User: Which surface does this nanobody cover on its target, a DNA polymerase beta domain protein region from Syntrophomonadaceae?

Target: MAEGKGRADISDYRVLRRRLLGLEERKKERLYRLAWQRAVDVATMLKERYGAGEVYLYGSLAWGGFDEHSDIDLFVVGLAGEYWQAYIDAEAAASPFLVSVACAEDCTESLKAKVKEKGVRL

Starting nanobody: EVQLVESGGGLVQPGGSLTLSCAASGSISMSNPAAWYRQAPGKKRELVAGILSTGKIYYMDSVKGRFTISRDNAKNSVYLQMNSLRAEDTAVYYCAAILVSPGNYYYWGQGTLVTVSS

A model of the two together, with the target as the first chain:
Amino acid sequence: MAEGKGRADISDYRVLRRRLLGLEERKKERLYRLAWQRAVDVATMLKERYGAGEVYLYGSLAWGGFDEHSDIDLFVVGLAGEYWQAYIDAEAAASPFLVSVACAEDCTESLKAKVKEKGVRL
Amino acid sequence: EVQLVESGGGLVQPGGSLTLSCAASGSISMSNPAAWYRQAPGKKRELVAGILSTGKIYYMDSVKGRFTISRDNAKNSVYLQMNSLRAEDTAVYYCAAILVSPGNYYYWGQGTLVTVSS
């Protein structure tokens, strides 16, 4: 009997696919919220403990396309003193995400301009 | 038991080169941040070079352009290529792996001696 079973199987697949897409969307939203919180935590730590004047979020978290394999990308102006320790503490504060800290003094002028124009100041 | 093992130290003339190796065993992964430190007799231990989980590298000023840190995840190892060695580079070199969970826990090797002498 092929009556309805083939159609029910196709219909079950369509329903399952919609449910899976909805679950993936909610998972991405939770991932995004957690990563944003971690970016703020890192920025606060860099300002309070390492003298950073300005911290900007850029990259996929700021501009779209962030996923579980993405780094949190931070651009930092005015970081003072113990750079290695600041980088280690940033990794700790960003856990479980990887974090990339770019200091303004080490960046190309094109990156500086893009971040100043389109980055999110934290 | 020591889980980080440094090797490659020795006696070298000024201007010479050495490659230090740090191999991790057991549960320590060198995909964590890793670093080389050194300590000369009568001096404080100082950071020489570090490599973050992202691959970002940091060098102390006096070794920039002379030393290169690198990582080989397949061998669970970190290396320090030291070129244009000077007498001031004489020290015991220590490898460290850093677990960046709360508290930042350091695993240390036993050290390998580098002597730069005429």

Model: Mainly a helix bearing target Tyr83, Trp84, Tyr87, Ile88 and Ala92, with acidic Asp89 and Glu91. Numbering is sequential along each chain, not an antibody scheme. All structures, and all gains or losses in binding, are computed rather than measured. Each design modifies the template, the best nanobody so far.

User: What do Pro33Leu, Leu52Pro, Tyr58Val and Asn104Ser do?

Model: Predicted affinity is far lower. The original residues touch the target helix from Tyr83 to Glu91, with binder Asn104 hydrogen-bonding to target Asp89. No reliable pose emerges, so the new contacts are unknown.

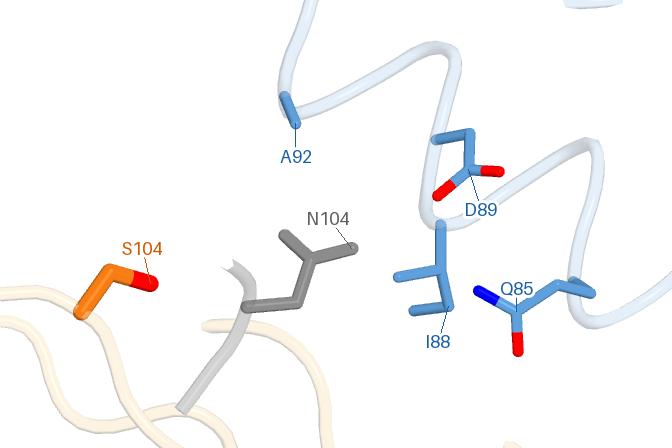
Asn104Ser overlaid on the template pose near target Asp89, with the old side chain gray, the new orange and target residues blue. Here and below, any dashes link polar atoms that lie close in one sampled model; the text counts only contacts that most of the models share.

User: And Ala34Phe with Leu52Lys?

Model: The modelled interface deteriorates sharply, leaving no trustworthy placement. Binder Ala34 only grazes target Trp84, whereas Leu52, in CDR2, rests against target Trp84 and Tyr87. A charge may suit that aromatic patch poorly.

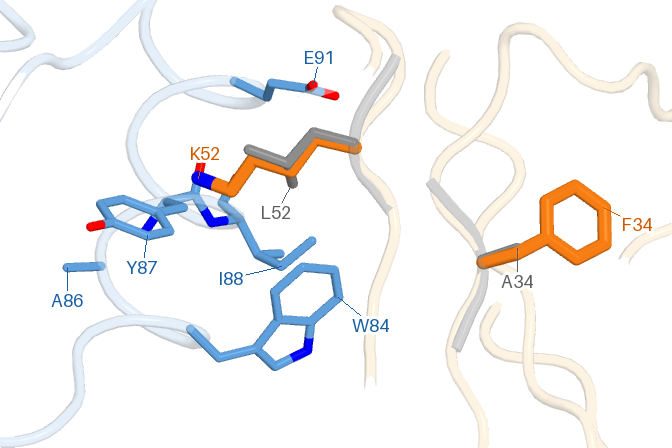
Leu52Lys and Ala34Phe overlaid near target Trp84 and Tyr87.

User: What about Pro33Gly, Gly50Leu, Ser53Arg and Ile98Leu?

Model: This is a much poorer predicted binder, with no dependable pose. In the template, Pro33 and Ile98 meet target Ile88, and binder Ser53 hydrogen-bonds to target Glu91. A looser CDR1 or crowding at position 50 could contribute.

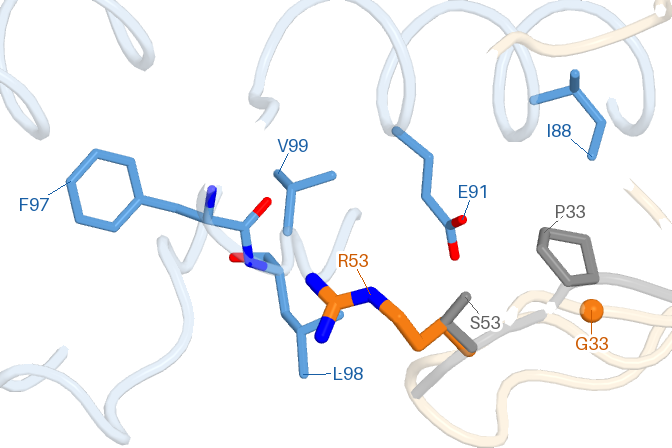
Ser53Arg and Pro33Gly overlaid near target Ile88 and Glu91.

User: Pro33Ala, Leu52Tyr, Ser53Ala and Tyr106Phe?

Model: The modelled interaction gets far weaker, and its geometry is uncertain. Alanine lacks the hydroxyl that binder Ser53 offers target Glu91, though that loss cannot be separated from the other substitutions.

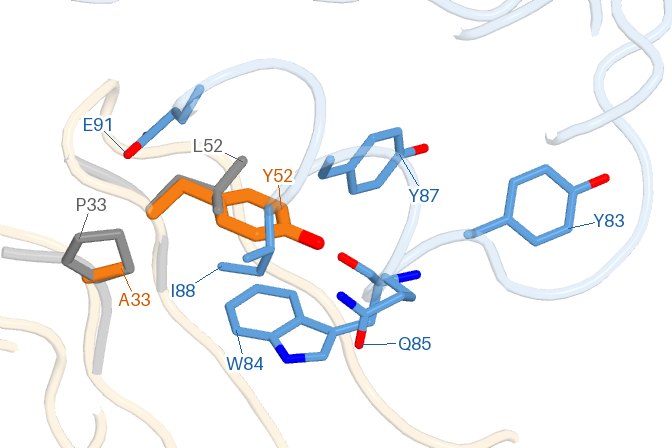
Leu52Tyr and Pro33Ala overlaid near target Trp84, Tyr87 and Ile88.

User: How about Leu52Trp and Lys56Glu?

Model: They are expected to reduce affinity greatly. Both original residues lean on target Tyr87, and the design has no credible pose. Tryptophan may be too bulky, and glutamate unwelcome near an acidic helix.

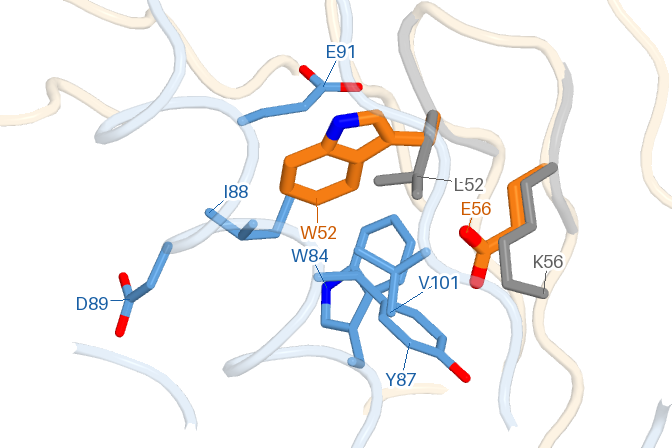
Leu52Trp and Lys56Glu overlaid near target Tyr87 and Glu91.

User: Leu52His with Ile98Leu?

Model: Predicted affinity is again much lower, without a settled pose. Histidine adds polarity where the template meets target Trp84 and Tyr87, while leucine shifts the branching beside target Ile88. Either might spoil a close fit.

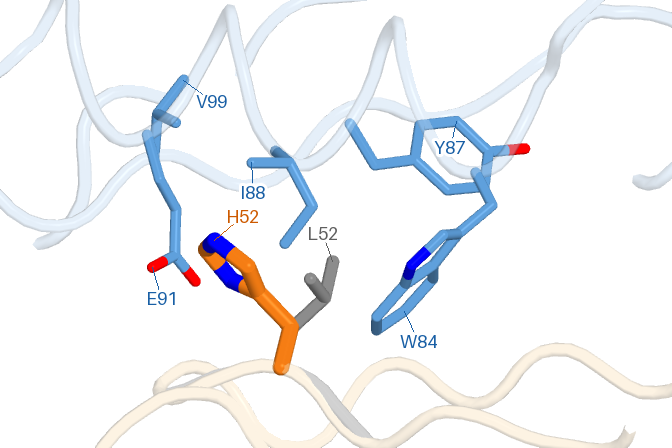
Leu52His overlaid near target Trp84 and Tyr87.

User: What follows from Val100Thr and Asn104Ile?

Model: The modelled interface improves, and this becomes the template. In CDR3, Thr100 keeps valine's contacts with target Glu91 and Ala92. Binder Ile104 trades a hydrogen bond to target Asp89 for packing against Ile88, Asp89 and Ala92. That broader nonpolar coverage plausibly helps, although neither substitution is tested alone.

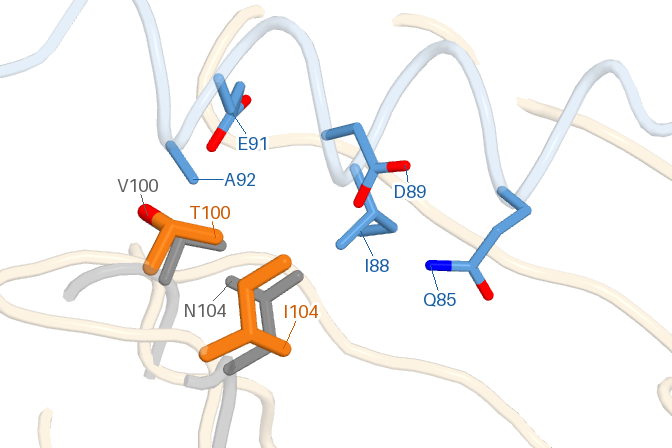
Asn104Ile and Val100Thr with target Ile88, Asp89, Glu91 and Ala92.

User: Leu52Tyr, Ser53Arg, Lys56Arg and Ser101Thr?

Model: The result is a far poorer predicted binder. Its Tyr52 additionally reaches target Ile88, and its Arg53 forms a salt bridge with target Glu91 and touches target Leu98. Binder positions 56 and 101 keep their partners. However, binder Pro33 loses target Glu91 and binder Ile98 loses target Ile88, suggesting that the larger side chains displace existing packing.

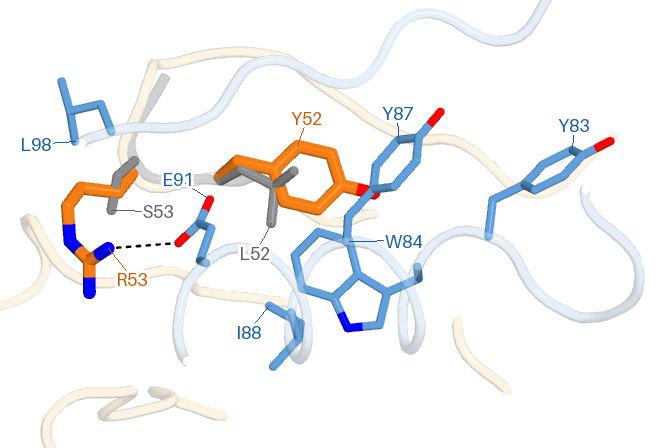
Leu52Tyr and Ser53Arg with target Tyr87, Ile88, Glu91 and Leu98.

User: And Tyr58His with Pro102Leu?

Model: Predicted affinity is higher, so both carry forward. Binder His58 lies against target Tyr83 and Trp84 as tyrosine does, and position 102 makes no lasting contact either way. The contacts do not explain the gain.

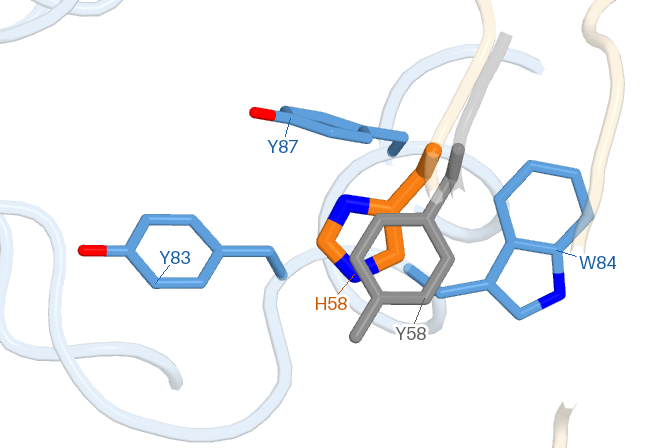
Tyr58His with target Tyr83, Trp84 and Tyr87.

User: What about Ser53Thr, Lys56Phe, Ile57Leu and Tyr105Thr?

Model: The modelled interaction gets stronger, and all four join the template. Binder Thr53 retains the side-chain hydrogen bond to target Glu91, loses the backbone one and gains contact with target Leu98. Binder Phe56 replaces lysine against target Tyr87, while positions 57 and 105 have no steady partner. The extra methyl and aromatic ring may improve packing, but the credit belongs to the group.

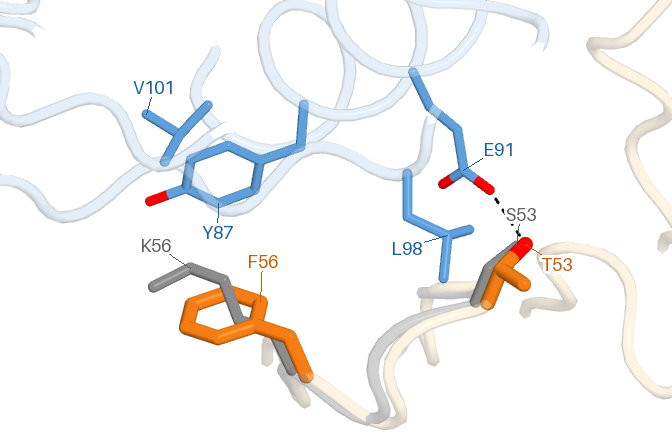
Ser53Thr and Lys56Phe with target Tyr87, Glu91 and Leu98.

User: Ala34Met, Phe56Lys, Leu102Tyr and Ile104Pro?

Model: These are expected to reduce affinity. Binder Pro104 keeps target Ile88 but gives up Asp89 and Ala92, perhaps outweighing a hydrogen bond from binder Lys56 to the backbone of target Val101. Positions 34 and 102 remain peripheral. Target Glu91 also exchanges binder Pro33 for Leu52, and target Trp84 loses binder Ile98.

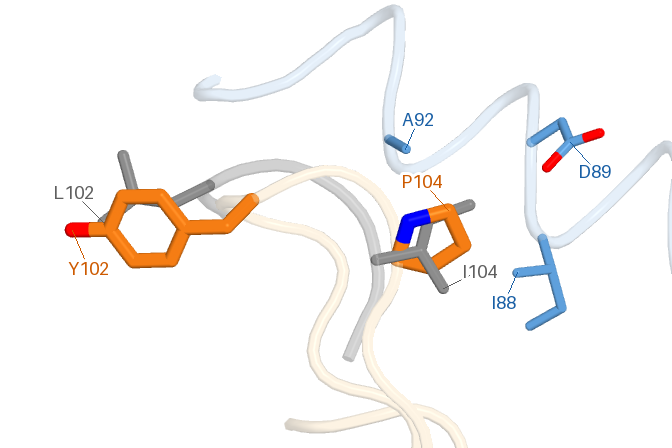
Ile104Pro and Leu102Tyr with target Ile88, Asp89 and Ala92.

User: How do Thr53Asn and Ile98Trp fare?

Model: The modelled interface deteriorates badly, with no reliable arrangement. Binder Ile98 fits against target Trp84 and Ile88, where tryptophan may lack room, and asparagine changes the hydrogen-bonding group facing target Glu91.

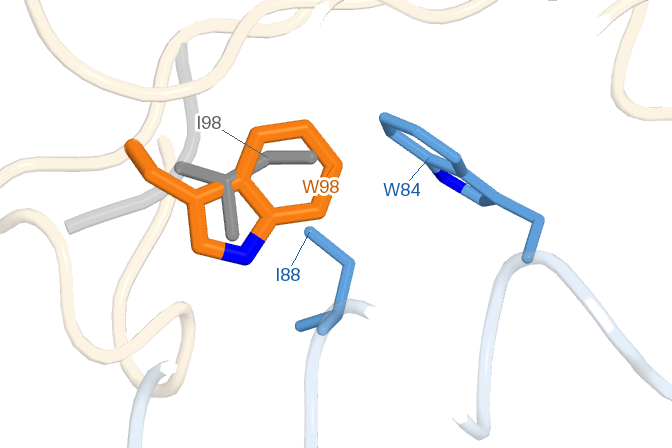
Ile98Trp overlaid near target Trp84 and Ile88.

User: Thr53Asp and Tyr106His?

Model: Predicted affinity falls steeply, and the pose is unresolved. Aspartate could repel target Glu91, while the shorter histidine may miss the hydrogen bond that template Tyr106 makes to target Gln85.

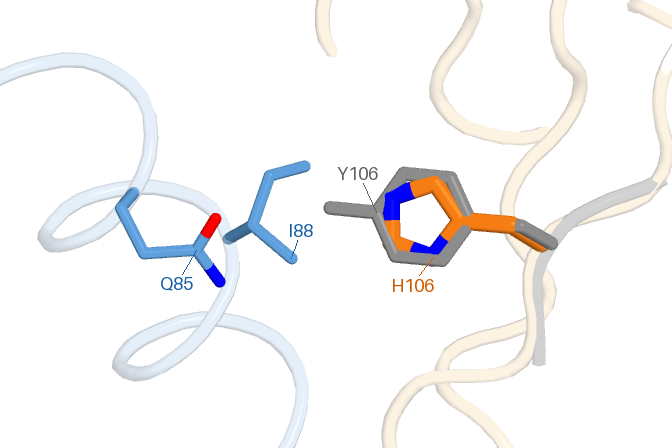
Tyr106His overlaid near target Gln85 and Ile88.

User: Gly50Thr with Ser101Arg?

Model: This much poorer predicted binder cannot be placed with confidence. Template Gly50 skims target Trp84, possibly leaving little space for a side chain. Arginine might also disturb the backbone hydrogen bond between binder Ser101 and target Ser95.

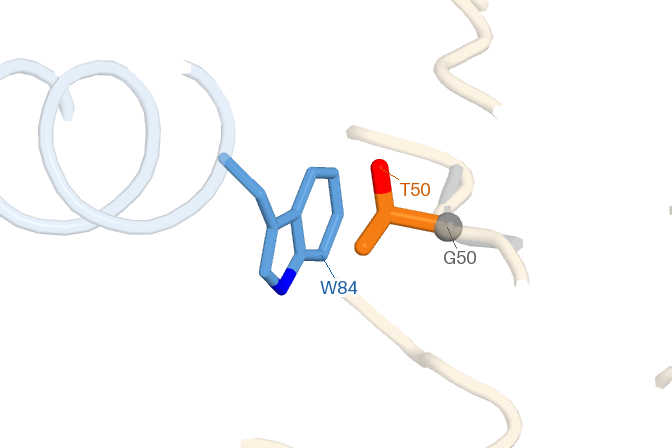
Gly50Thr overlaid near target Trp84.

User: And Ala35Lys with Tyr106Pro?

Model: A large drop in affinity is expected, and no clear pose remains. Lysine puts a long, charged chain where alanine meets target Trp84, and proline cannot supply tyrosine's hydrogen bond to target Gln85. Either could matter.

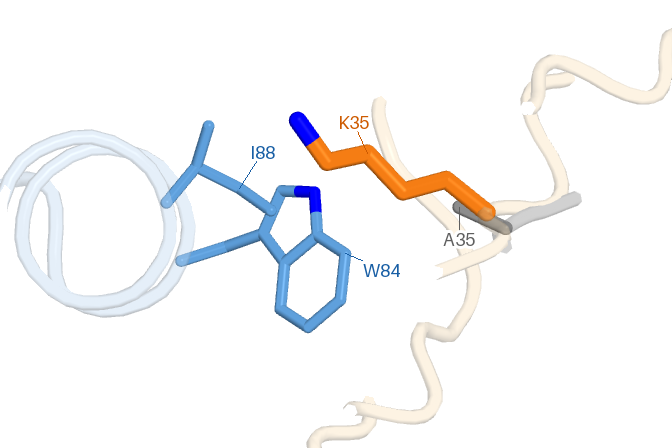
Ala35Lys overlaid near target Trp84 and Ile88.

User: What of Thr53Ser, Phe56Lys, His58Tyr and Thr100Val?

Model: Restoring these starting residues makes the modelled interaction far weaker. Binder Ser53 regains its backbone bond to target Glu91 but loses target Leu98. Binder Tyr58 lacks the contact with target Tyr87 that histidine makes in the current template, while positions 56 and 100 keep their partners. Hydrogen bonds from binder Tyr37 to target Trp84 and binder Ser101 to target Ser95 vanish, and target Glu91 swaps binder Pro33 for Leu52. Together, the substitutions seem to alter how the nanobody sits.

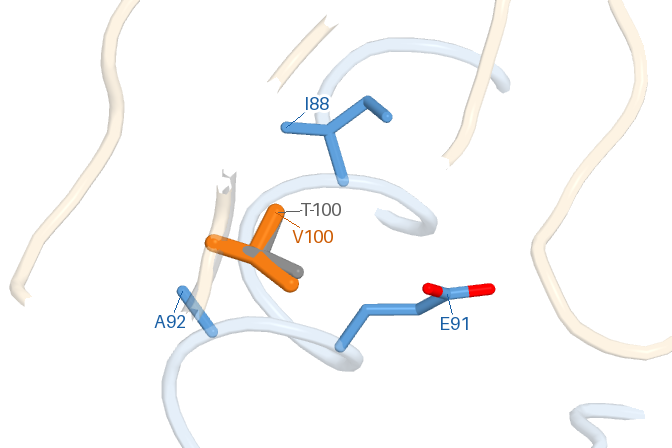
Thr100Val with target Ile88, Glu91 and Ala92.

User: Gly50Phe and Ile98Phe?

Model: Predicted affinity is far lower, with no convincing pose. Both positions face target Trp84 in the template, so two added rings probably crowd it.

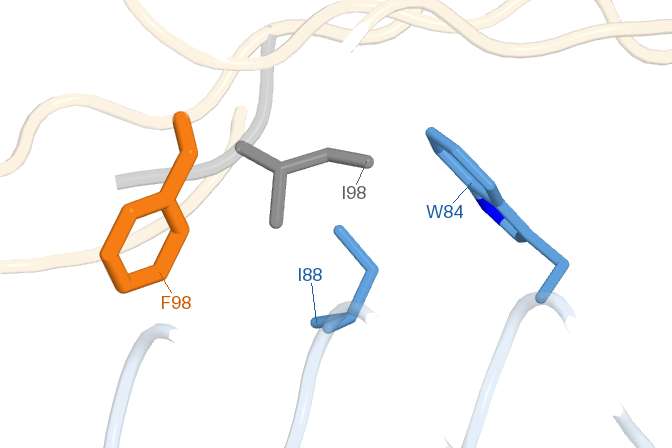
Ile98Phe overlaid near target Trp84 and Ile88.

User: Gly50Asp and Ile98Met?

Model: The modelled interface deteriorates severely, leaving the new contacts undetermined. Aspartate may bury a charge beside target Trp84, and flexible methionine may fit target Trp84 and Ile88 less snugly than isoleucine.

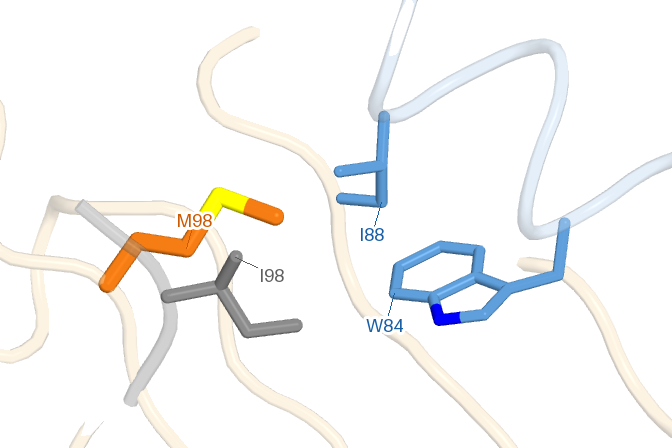
Ile98Met overlaid near target Trp84 and Ile88.

User: Which design is best overall, and what does this target want?

Model: The best carries Ser53Thr, Lys56Phe, Ile57Leu, Tyr58His, Val100Thr, Pro102Leu, Asn104Ile and Tyr105Thr. It is a far better predicted binder than the start, with a confidently modelled interface.

Final nanobody: EVQLVESGGGLVQPGGSLTLSCAASGSISMSNPAAWYRQAPGKKRELVAGILTTGFLHYMDSVKGRFTISRDNAKNSVYLQMNSLRAEDTAVYYCAAILTSLGITYYWGQGTLVTVSS

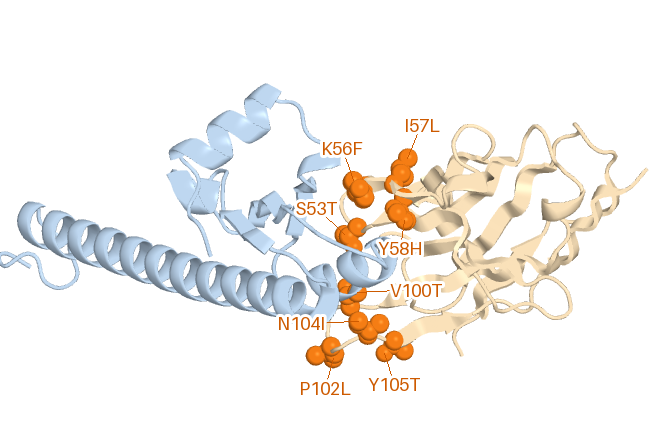
The final complex, with the target pale blue, the binder pale orange and side chains differing from the start as orange spheres.

The predictions favor close, largely nonpolar packing around target Trp84, Tyr87 and Ile88, supplied by binder Pro33, Ala35, Leu47, Leu52, Ile98 and Ile104, with the rings of Phe56 and His58 alongside. Binder Thr100 covers target Glu91 and Ala92. Hydrogen bonds complete the site, from binder Tyr37, Thr53, Ser101 and Tyr106 to target Trp84, Glu91, Ser95 and Gln85, respectively.

They favor keeping binder Gly50, Leu52, Ile98 and Tyr106, since every design replacing one fares far worse, and avoiding added bulk or charge beside target Trp84, an acid facing target Glu91, or new prolines at contact positions. Because substitutions always come in groups, each of these preferences remains an inference.